Biochemist: Which surface of the target, an Hpt domain-containing protein from Bacteroidota, does this 94-residue minibinder cover? These are the starting sequences.

Target: MKGIPDFSYLNEVSGGDYSIMLEFIQIFKEQLPEFVQQLNEAIENKNYQAVAAIAHKAKSTVSIFGMHEWATLLKQVQLDINQGIIPDNLKQMVVDFEKDGFEIIEEAIKYAEKNK

Binder: SREELKEEAKKAAIDLVREVLSADPDDWKEPVKAKAENFKDAAAKLGYPIEETVDEKSLTLKFPDGSEHTFRPDDTDSKLDLIGGVMAALHAIL

Predicted starting complex, target first:
Amino acid sequence: MKGIPDFSYLNEVSGGDYSIMLEFIQIFKEQLPEFVQQLNEAIENKNYQAVAAIAHKAKSTVSIFGMHEWATLLKQVQLDINQGIIPDNLKQMVVDFEKDGFEIIEEAIKYAEKNK
Amino acid sequence: SREELKEEAKKAAIDLVREVLSADPDDWKEPVKAKAENFKDAAAKLGYPIEETVDEKSLTLKFPDGSEHTFRPDDTDSKLDLIGGVMAALHAIL
């Protein structure tokens, strides 16, 4: 997994409230498969402007969960594409993103359980 | 009841968070404004007046504690800043 999650923002916006933490976690649980599907479709169609747009949206959500290395990587994908540079291994990036995303969701649930 | 109004405010805040996170620079204003107005209306029923200003590229919420948060759909930091402001307001209401 790229980096260690930082749940300080999640704790701040939830006020330490378990049920509110679960609302934020549910948002990511819904968004992750949508991001993966949209990224794979955009890459397959060589629609790199769509890749950049989806990366930007994904950056916002991963930032809530303190996935700072992913936030940096997703920003770099957006910047590279805006400069006409196509990042290498975009398909592998999506595979890694999905795997790390599910791992962070599990870690966030464990974190929230401490506030039950 | 007051508990029902608090649940409405919680739902409206989370709906606004979802909309802010999903915002597209080319198609953000009406959906984000609608959710912001729902939260503003819910908060007002609980005595927490929120001011809203919308322009072409941004939405600003001003809260009773004097804090002000400006959302821009192309700026991740502004999204998190608005979310933080909305959730702080919700916790003040709850």

Structural biologist: It covers a mostly helical face, where the target's Y9, V13, F24, I27 and I64 offer hydrophobic surface alongside polar residues such as E23, E30, K57 and S60. The binder meets it with helices 1 and 3 and nearby loops. All the structures and binding outcomes here are computed, and none is an experimental measurement.

Biochemist: The first round mutates the binder with K40A. What happens?

Structural biologist: The ranking is essentially unchanged. Position 40 is in helix 2, and neither lysine nor alanine makes steady contact with the target, so the starting design stays.

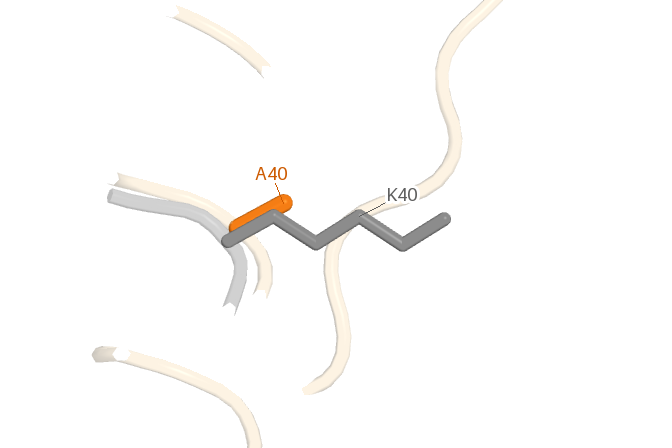
K40A, with no target residue near enough to draw; close-ups show the old side chain in gray, the new in orange and target residues in blue. The close-ups each come from a single predicted structure, whose polar contacts are dashed; the text goes by what most predictions agree on, which may be fewer bonds.

Biochemist: What about M87L, in helix 3?

Structural biologist: That is predicted to weaken binding greatly. Leucine lies against the target's V13 and F24, as methionine does, although the binder's T76 loses its packing with target S60. Those contacts hardly explain so large a drop. Perhaps the flexible, unbranched methionine fits this hydrophobic patch in a way that branched leucine cannot.

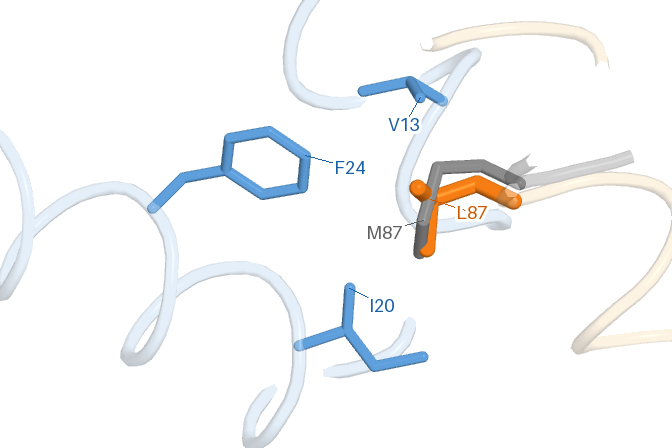
M87L with target residues V13, I20 and F24.

Biochemist: How does A23V fare?

Structural biologist: It ranks about level with the start. Either side chain at this loop position only grazes the target's K57. Elsewhere, the backbone of binder S22 gains a hydrogen bond to K57, binder K79 gains one to target S60, and binder L80 settles against target S63. These bring no clear benefit, and alanine stays.

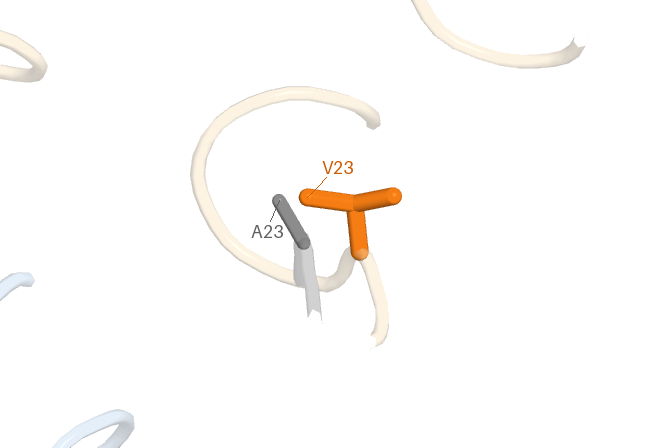
A23V, with no target residue close enough to show.

Biochemist: And M87W?

Structural biologist: It is far inferior by the score. The variant has no reliable predicted placement on the target, so I can't describe its contacts. The bulky indole may not fit where methionine meets the target's V13 and F24. Since leucine also fares badly, hydrophobic character alone seems insufficient here.

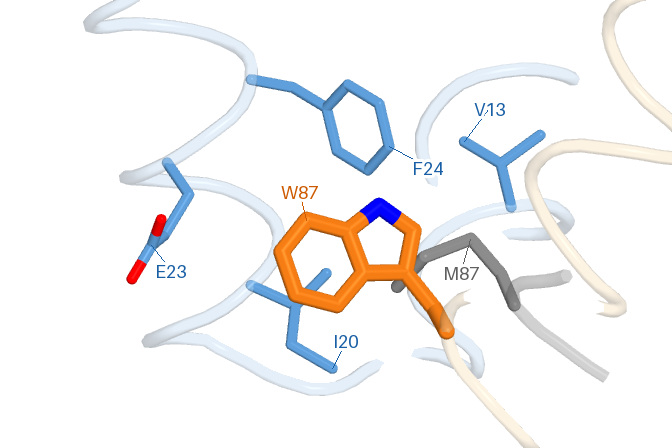
M87W with target residues V13, I20, E23 and F24.

Biochemist: What does R18H do in helix 1?

Structural biologist: It ranks much lower, and again the binder's position is uncertain. The original arginine lies along the target's I27 and forms a salt bridge with its E30. Histidine is shorter and mostly uncharged at neutral pH, so it probably cannot supply that combination of reach and charge.

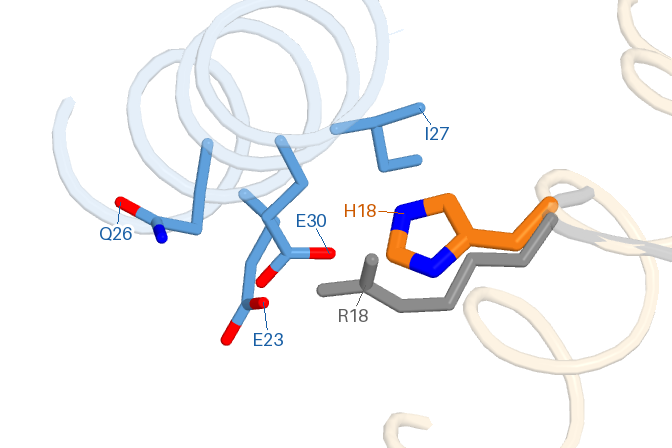
R18H laid onto the earlier design's pose, with target residues E23, Q26, I27 and E30.

Biochemist: How does the loop mutation P25V come out?

Structural biologist: It is predicted to strengthen binding, and it becomes the best design so far. Proline has no steady target contact, while valine just brushes the target's H56. The binder also gains the S22 backbone bond to target K57, the K79 bond to target S60 and the L80 packing with target S63. But those appear with A23V too, without benefit, so they don't explain the gain by themselves. Replacing the rigid proline may let the loop settle more favorably.

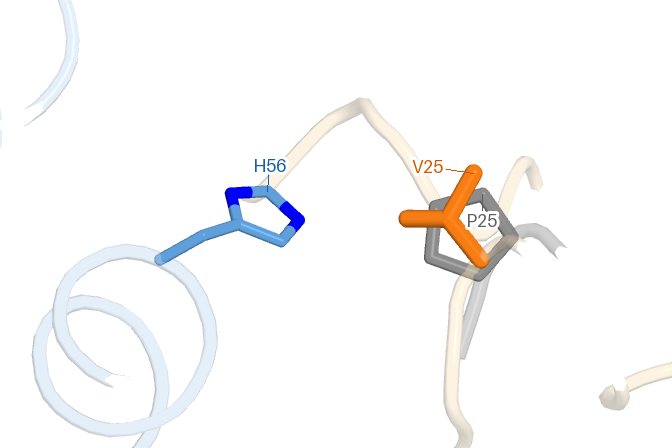
P25V with target residue H56.

Biochemist: With V25 carried forward, what does E7A do?

Structural biologist: It makes no real difference to the ranking. Neither glutamate nor alanine at this early helix 1 position engages the target steadily, and the mutation is left behind.

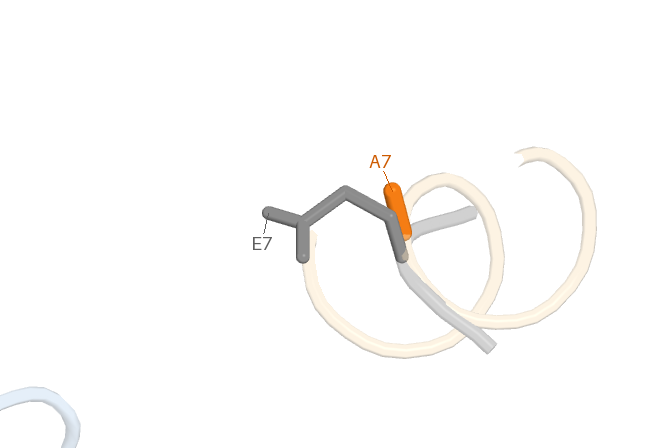
E7A, with no target residue within drawing range.

Biochemist: And K79I, in helix 3?

Structural biologist: That ranks higher, so the best design so far now carries both P25V and K79I. Lysine's hydrogen bond to the target's S60 gives way to isoleucine packing against the same residue. Burying a charged group costs favorable interactions with water, so a nonpolar side chain may suit this spot better. Removing a positive charge from the region of the target's K57 and K59 could also help.

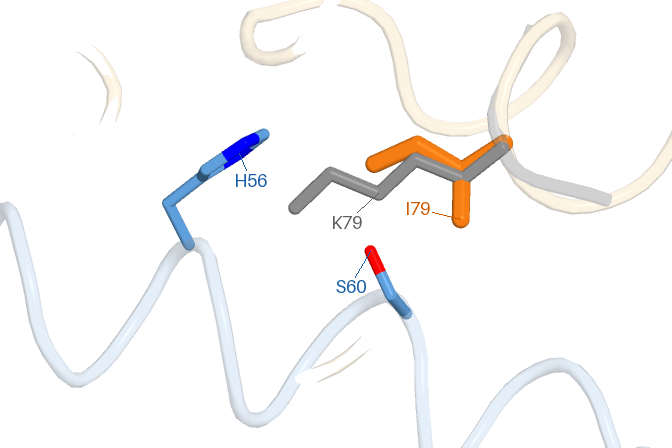
K79I with target residues H56 and S60.

Biochemist: Where does D75E land?

Structural biologist: It is roughly tied with the best design so far. Aspartate in this loop makes only glancing contact with the target's H56, and the longer glutamate does no more. Aspartate stays.

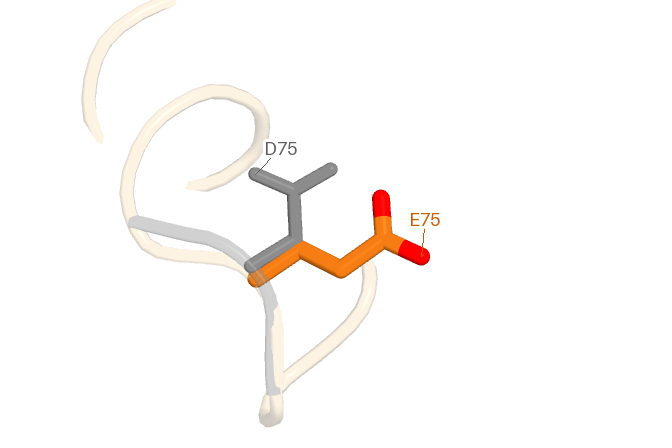
D75E, with no target residue near enough to appear.

Biochemist: What comes of I14W, in helix 1?

Structural biologist: Predicted binding is about the same. Isoleucine rests on the target's E23, whereas tryptophan spreads across its I20, E23, F24 and I27. The binder's L80 also picks up target I64, and its M87 picks up target I20. However, binder K10 loses its hydrogen bond to target S19, binder V17 leaves target F24, and binder I79 leaves target S60. The gains and losses may cancel, and tryptophan isn't kept.

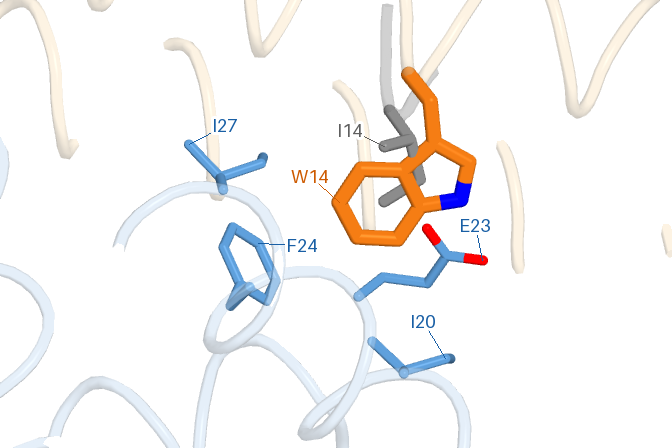
I14W with target residues I20, E23, F24 and I27.

Biochemist: How about K10R?

Structural biologist: The ranking hardly moves. Lysine hydrogen-bonds to the target's S19. Arginine keeps that bond, reaches the S19 backbone too and forms a salt bridge with target E23, while binder I79 loses its packing with target S60. The added polar contacts may be worth little because water competes for the same partners. Lysine remains.

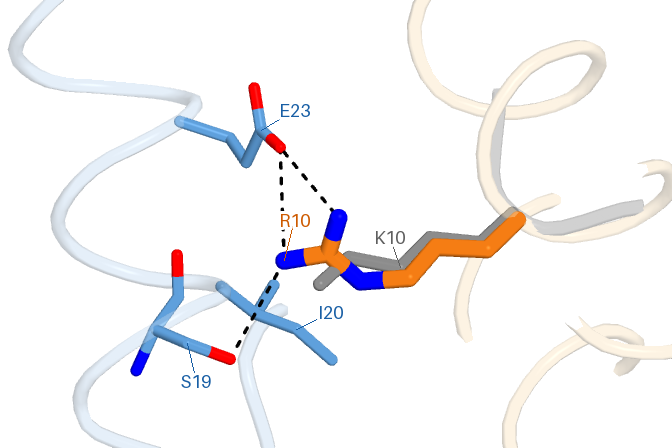
K10R with target residues S19, I20 and E23.

Biochemist: What does the next round show for D74E?

Structural biologist: It is neither superior nor inferior by the score. As at the neighboring loop position, both acids only skim the target's H56, so the extra length finds no new partner.

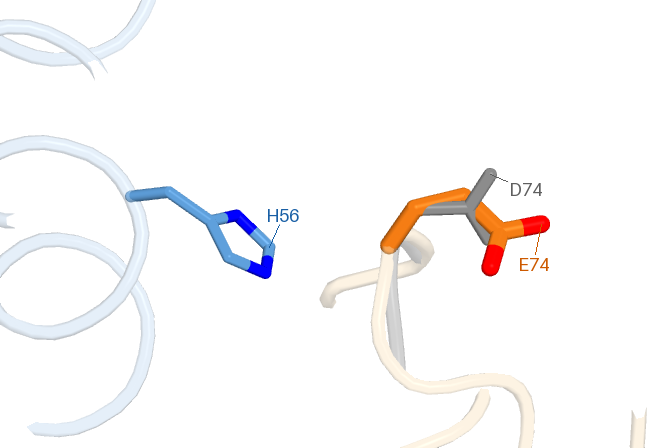
D74E with target residue H56.

Biochemist: And D24N?

Structural biologist: It ranks much the same. The loop aspartate's salt bridge with the target's K57 becomes a hydrogen bond from asparagine. A neutral polar partner apparently serves that lysine about as well as a charged one, though aspartate stays in the design.

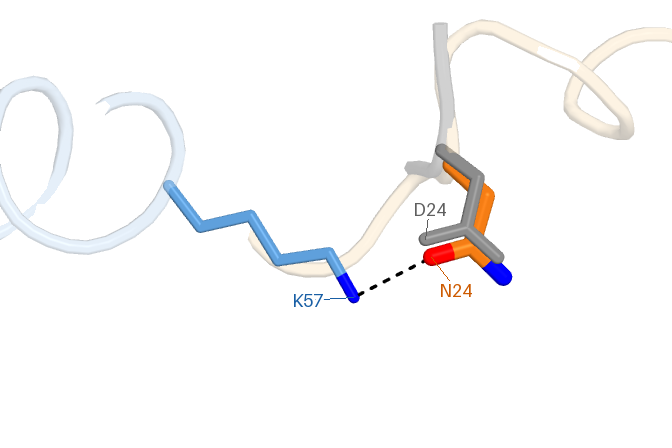
D24N with target residue K57.

Biochemist: What happens with S22D, at the end of helix 1?

Structural biologist: Predicted binding holds steady. The backbone hydrogen bond to the target's K57 persists, and aspartate adds a salt bridge to that lysine. It also brings its negative charge close to the target's E34, so repulsion may offset the attraction. Serine is retained.

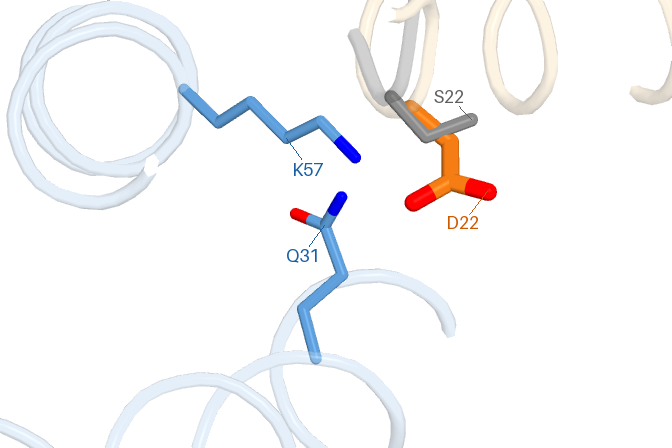
S22D with target residues Q31 and K57.

Biochemist: How does I79L compare?

Structural biologist: It comes out about even with the best design so far. Leucine sits against the target's S60 as isoleucine does, and binder T76 gains a hydrogen bond to that serine. This fits the idea that nonpolar character matters more at position 79 than exact branching. Isoleucine stays.

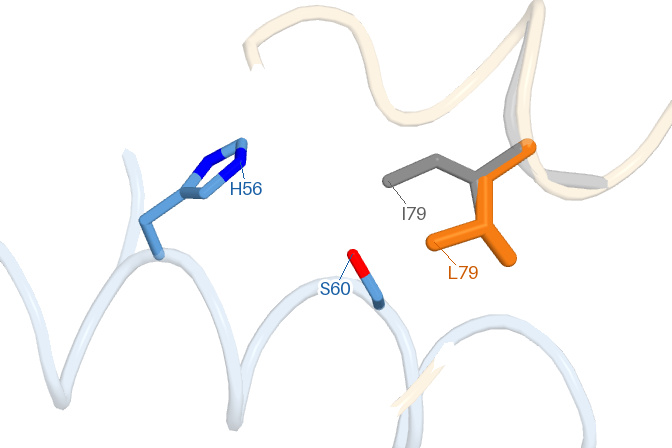
I79L with target residues H56 and S60.

Biochemist: And D55E, in strand 1?

Structural biologist: There is no appreciable change in rank. The charge is preserved, and neither residue has a steady partner on the target.

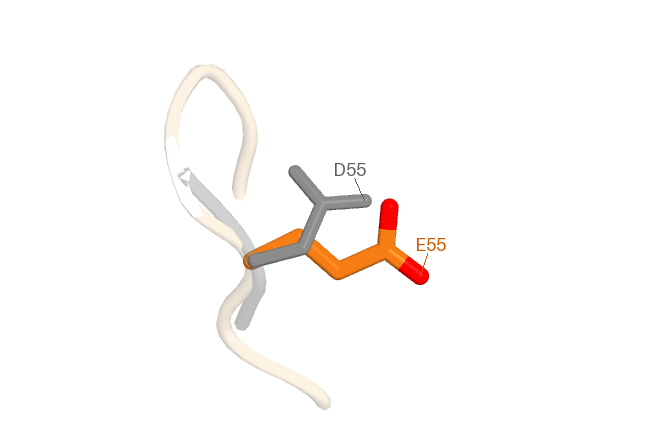
D55E, with no target residue close enough to draw.

Biochemist: What is the outcome for I14M?

Structural biologist: It ranks alongside the best design so far without replacing it. Methionine keeps isoleucine's contact with the target's E23 and extends to its F24. As with tryptophan, covering more surface from this position brings no predicted advantage.

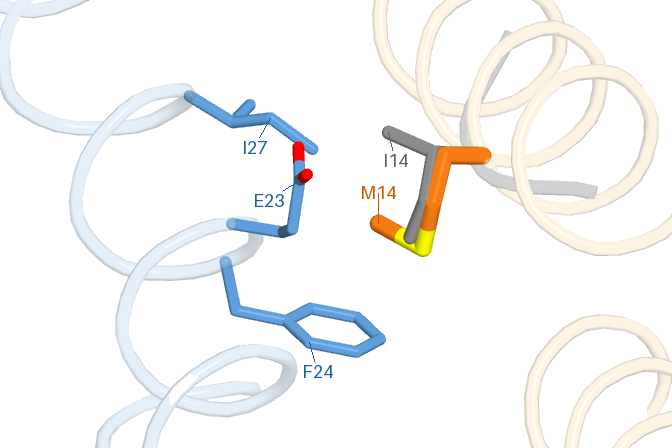
I14M with target residues E23, F24 and I27.

Biochemist: What about S22V?

Structural biologist: By the score, it is about equivalent. The hydrogen bond to the target's K57 survives, as it comes from the backbone, which may be why serine, aspartate and valine all serve. Binder I79 again loses its packing with target S60 at no clear cost, so that contact alone is unlikely to explain the benefit of K79I. Serine stays.

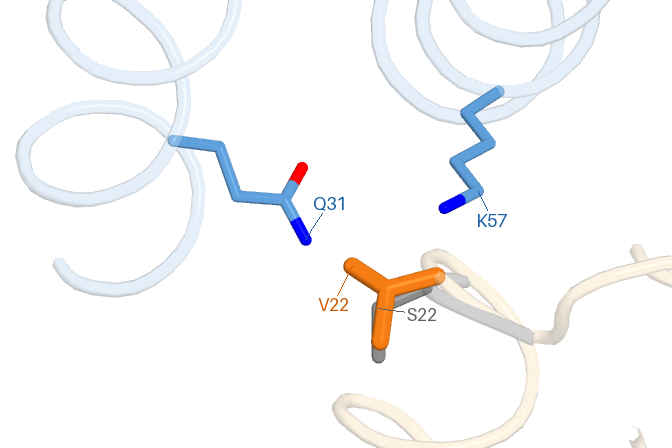
S22V with target residues Q31 and K57.

Biochemist: And L21R, in helix 1?

Structural biologist: That is predicted to weaken binding. Leucine nestles against the target's S60 and I64, whereas arginine lies against its I27 and hydrogen-bonds to its Q31. The binder also loses the S22 backbone bond to target K57 and the T76 packing with target S60. The charged side chain seems to turn away from a site suited to leucine, and its new contacts apparently don't compensate.

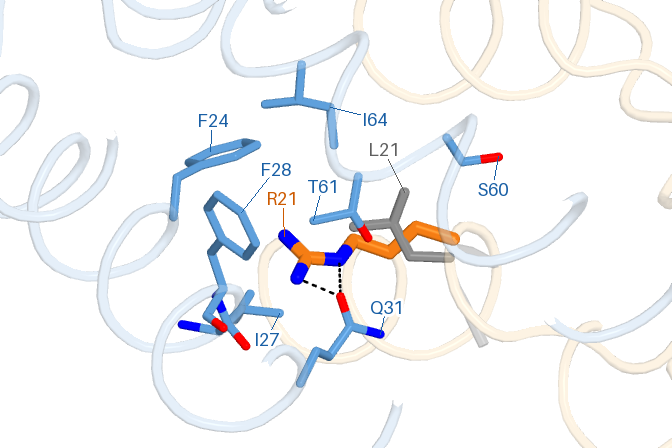
L21R with target residues F24, I27, F28, Q31, S60, T61 and I64.

Biochemist: Which design is best overall?

Structural biologist: The one carrying P25V and K79I. It ranks far higher than the start, and its interface is predicted with confidence.

Final binder: SREELKEEAKKAAIDLVREVLSADVDDWKEPVKAKAENFKDAAAKLGYPIEETVDEKSLTLKFPDGSEHTFRPDDTDSILDLIGGVMAALHAIL

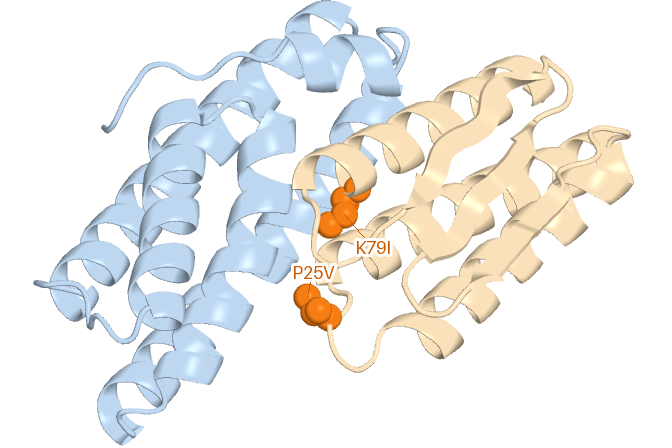
The whole final complex, with the target in pale blue, the binder in pale orange and the side chains that differ from the start as orange spheres.

Biochemist: So what does this target want from a binder?

Structural biologist: The predictions favor methionine at binder position 87 against the target's V13 and F24, arginine at 18 spanning its I27 and E30, and leucine at 21 against its S60 and I64. They also favor valine over proline at 25, and isoleucine or leucine over lysine at 79. The binder's V17 and I83 meet target F24, its T76 meets target K59 and S60, its L80 meets target Y9 and S63, and its H91 bonds to the backbone of target V13 and G15. No mutation probes those positions, so their importance is uncertain.

There is more freedom at binder position 14, which accepts hydrophobic side chains of different sizes, and at 22, which binds through its backbone. Lysine or arginine suits 10, and aspartate or asparagine suits 24. Extra contacts at these tolerant positions bring no clear predicted gain. What the predictions argue against is leucine or tryptophan at 87, histidine at 18 and arginine at 21.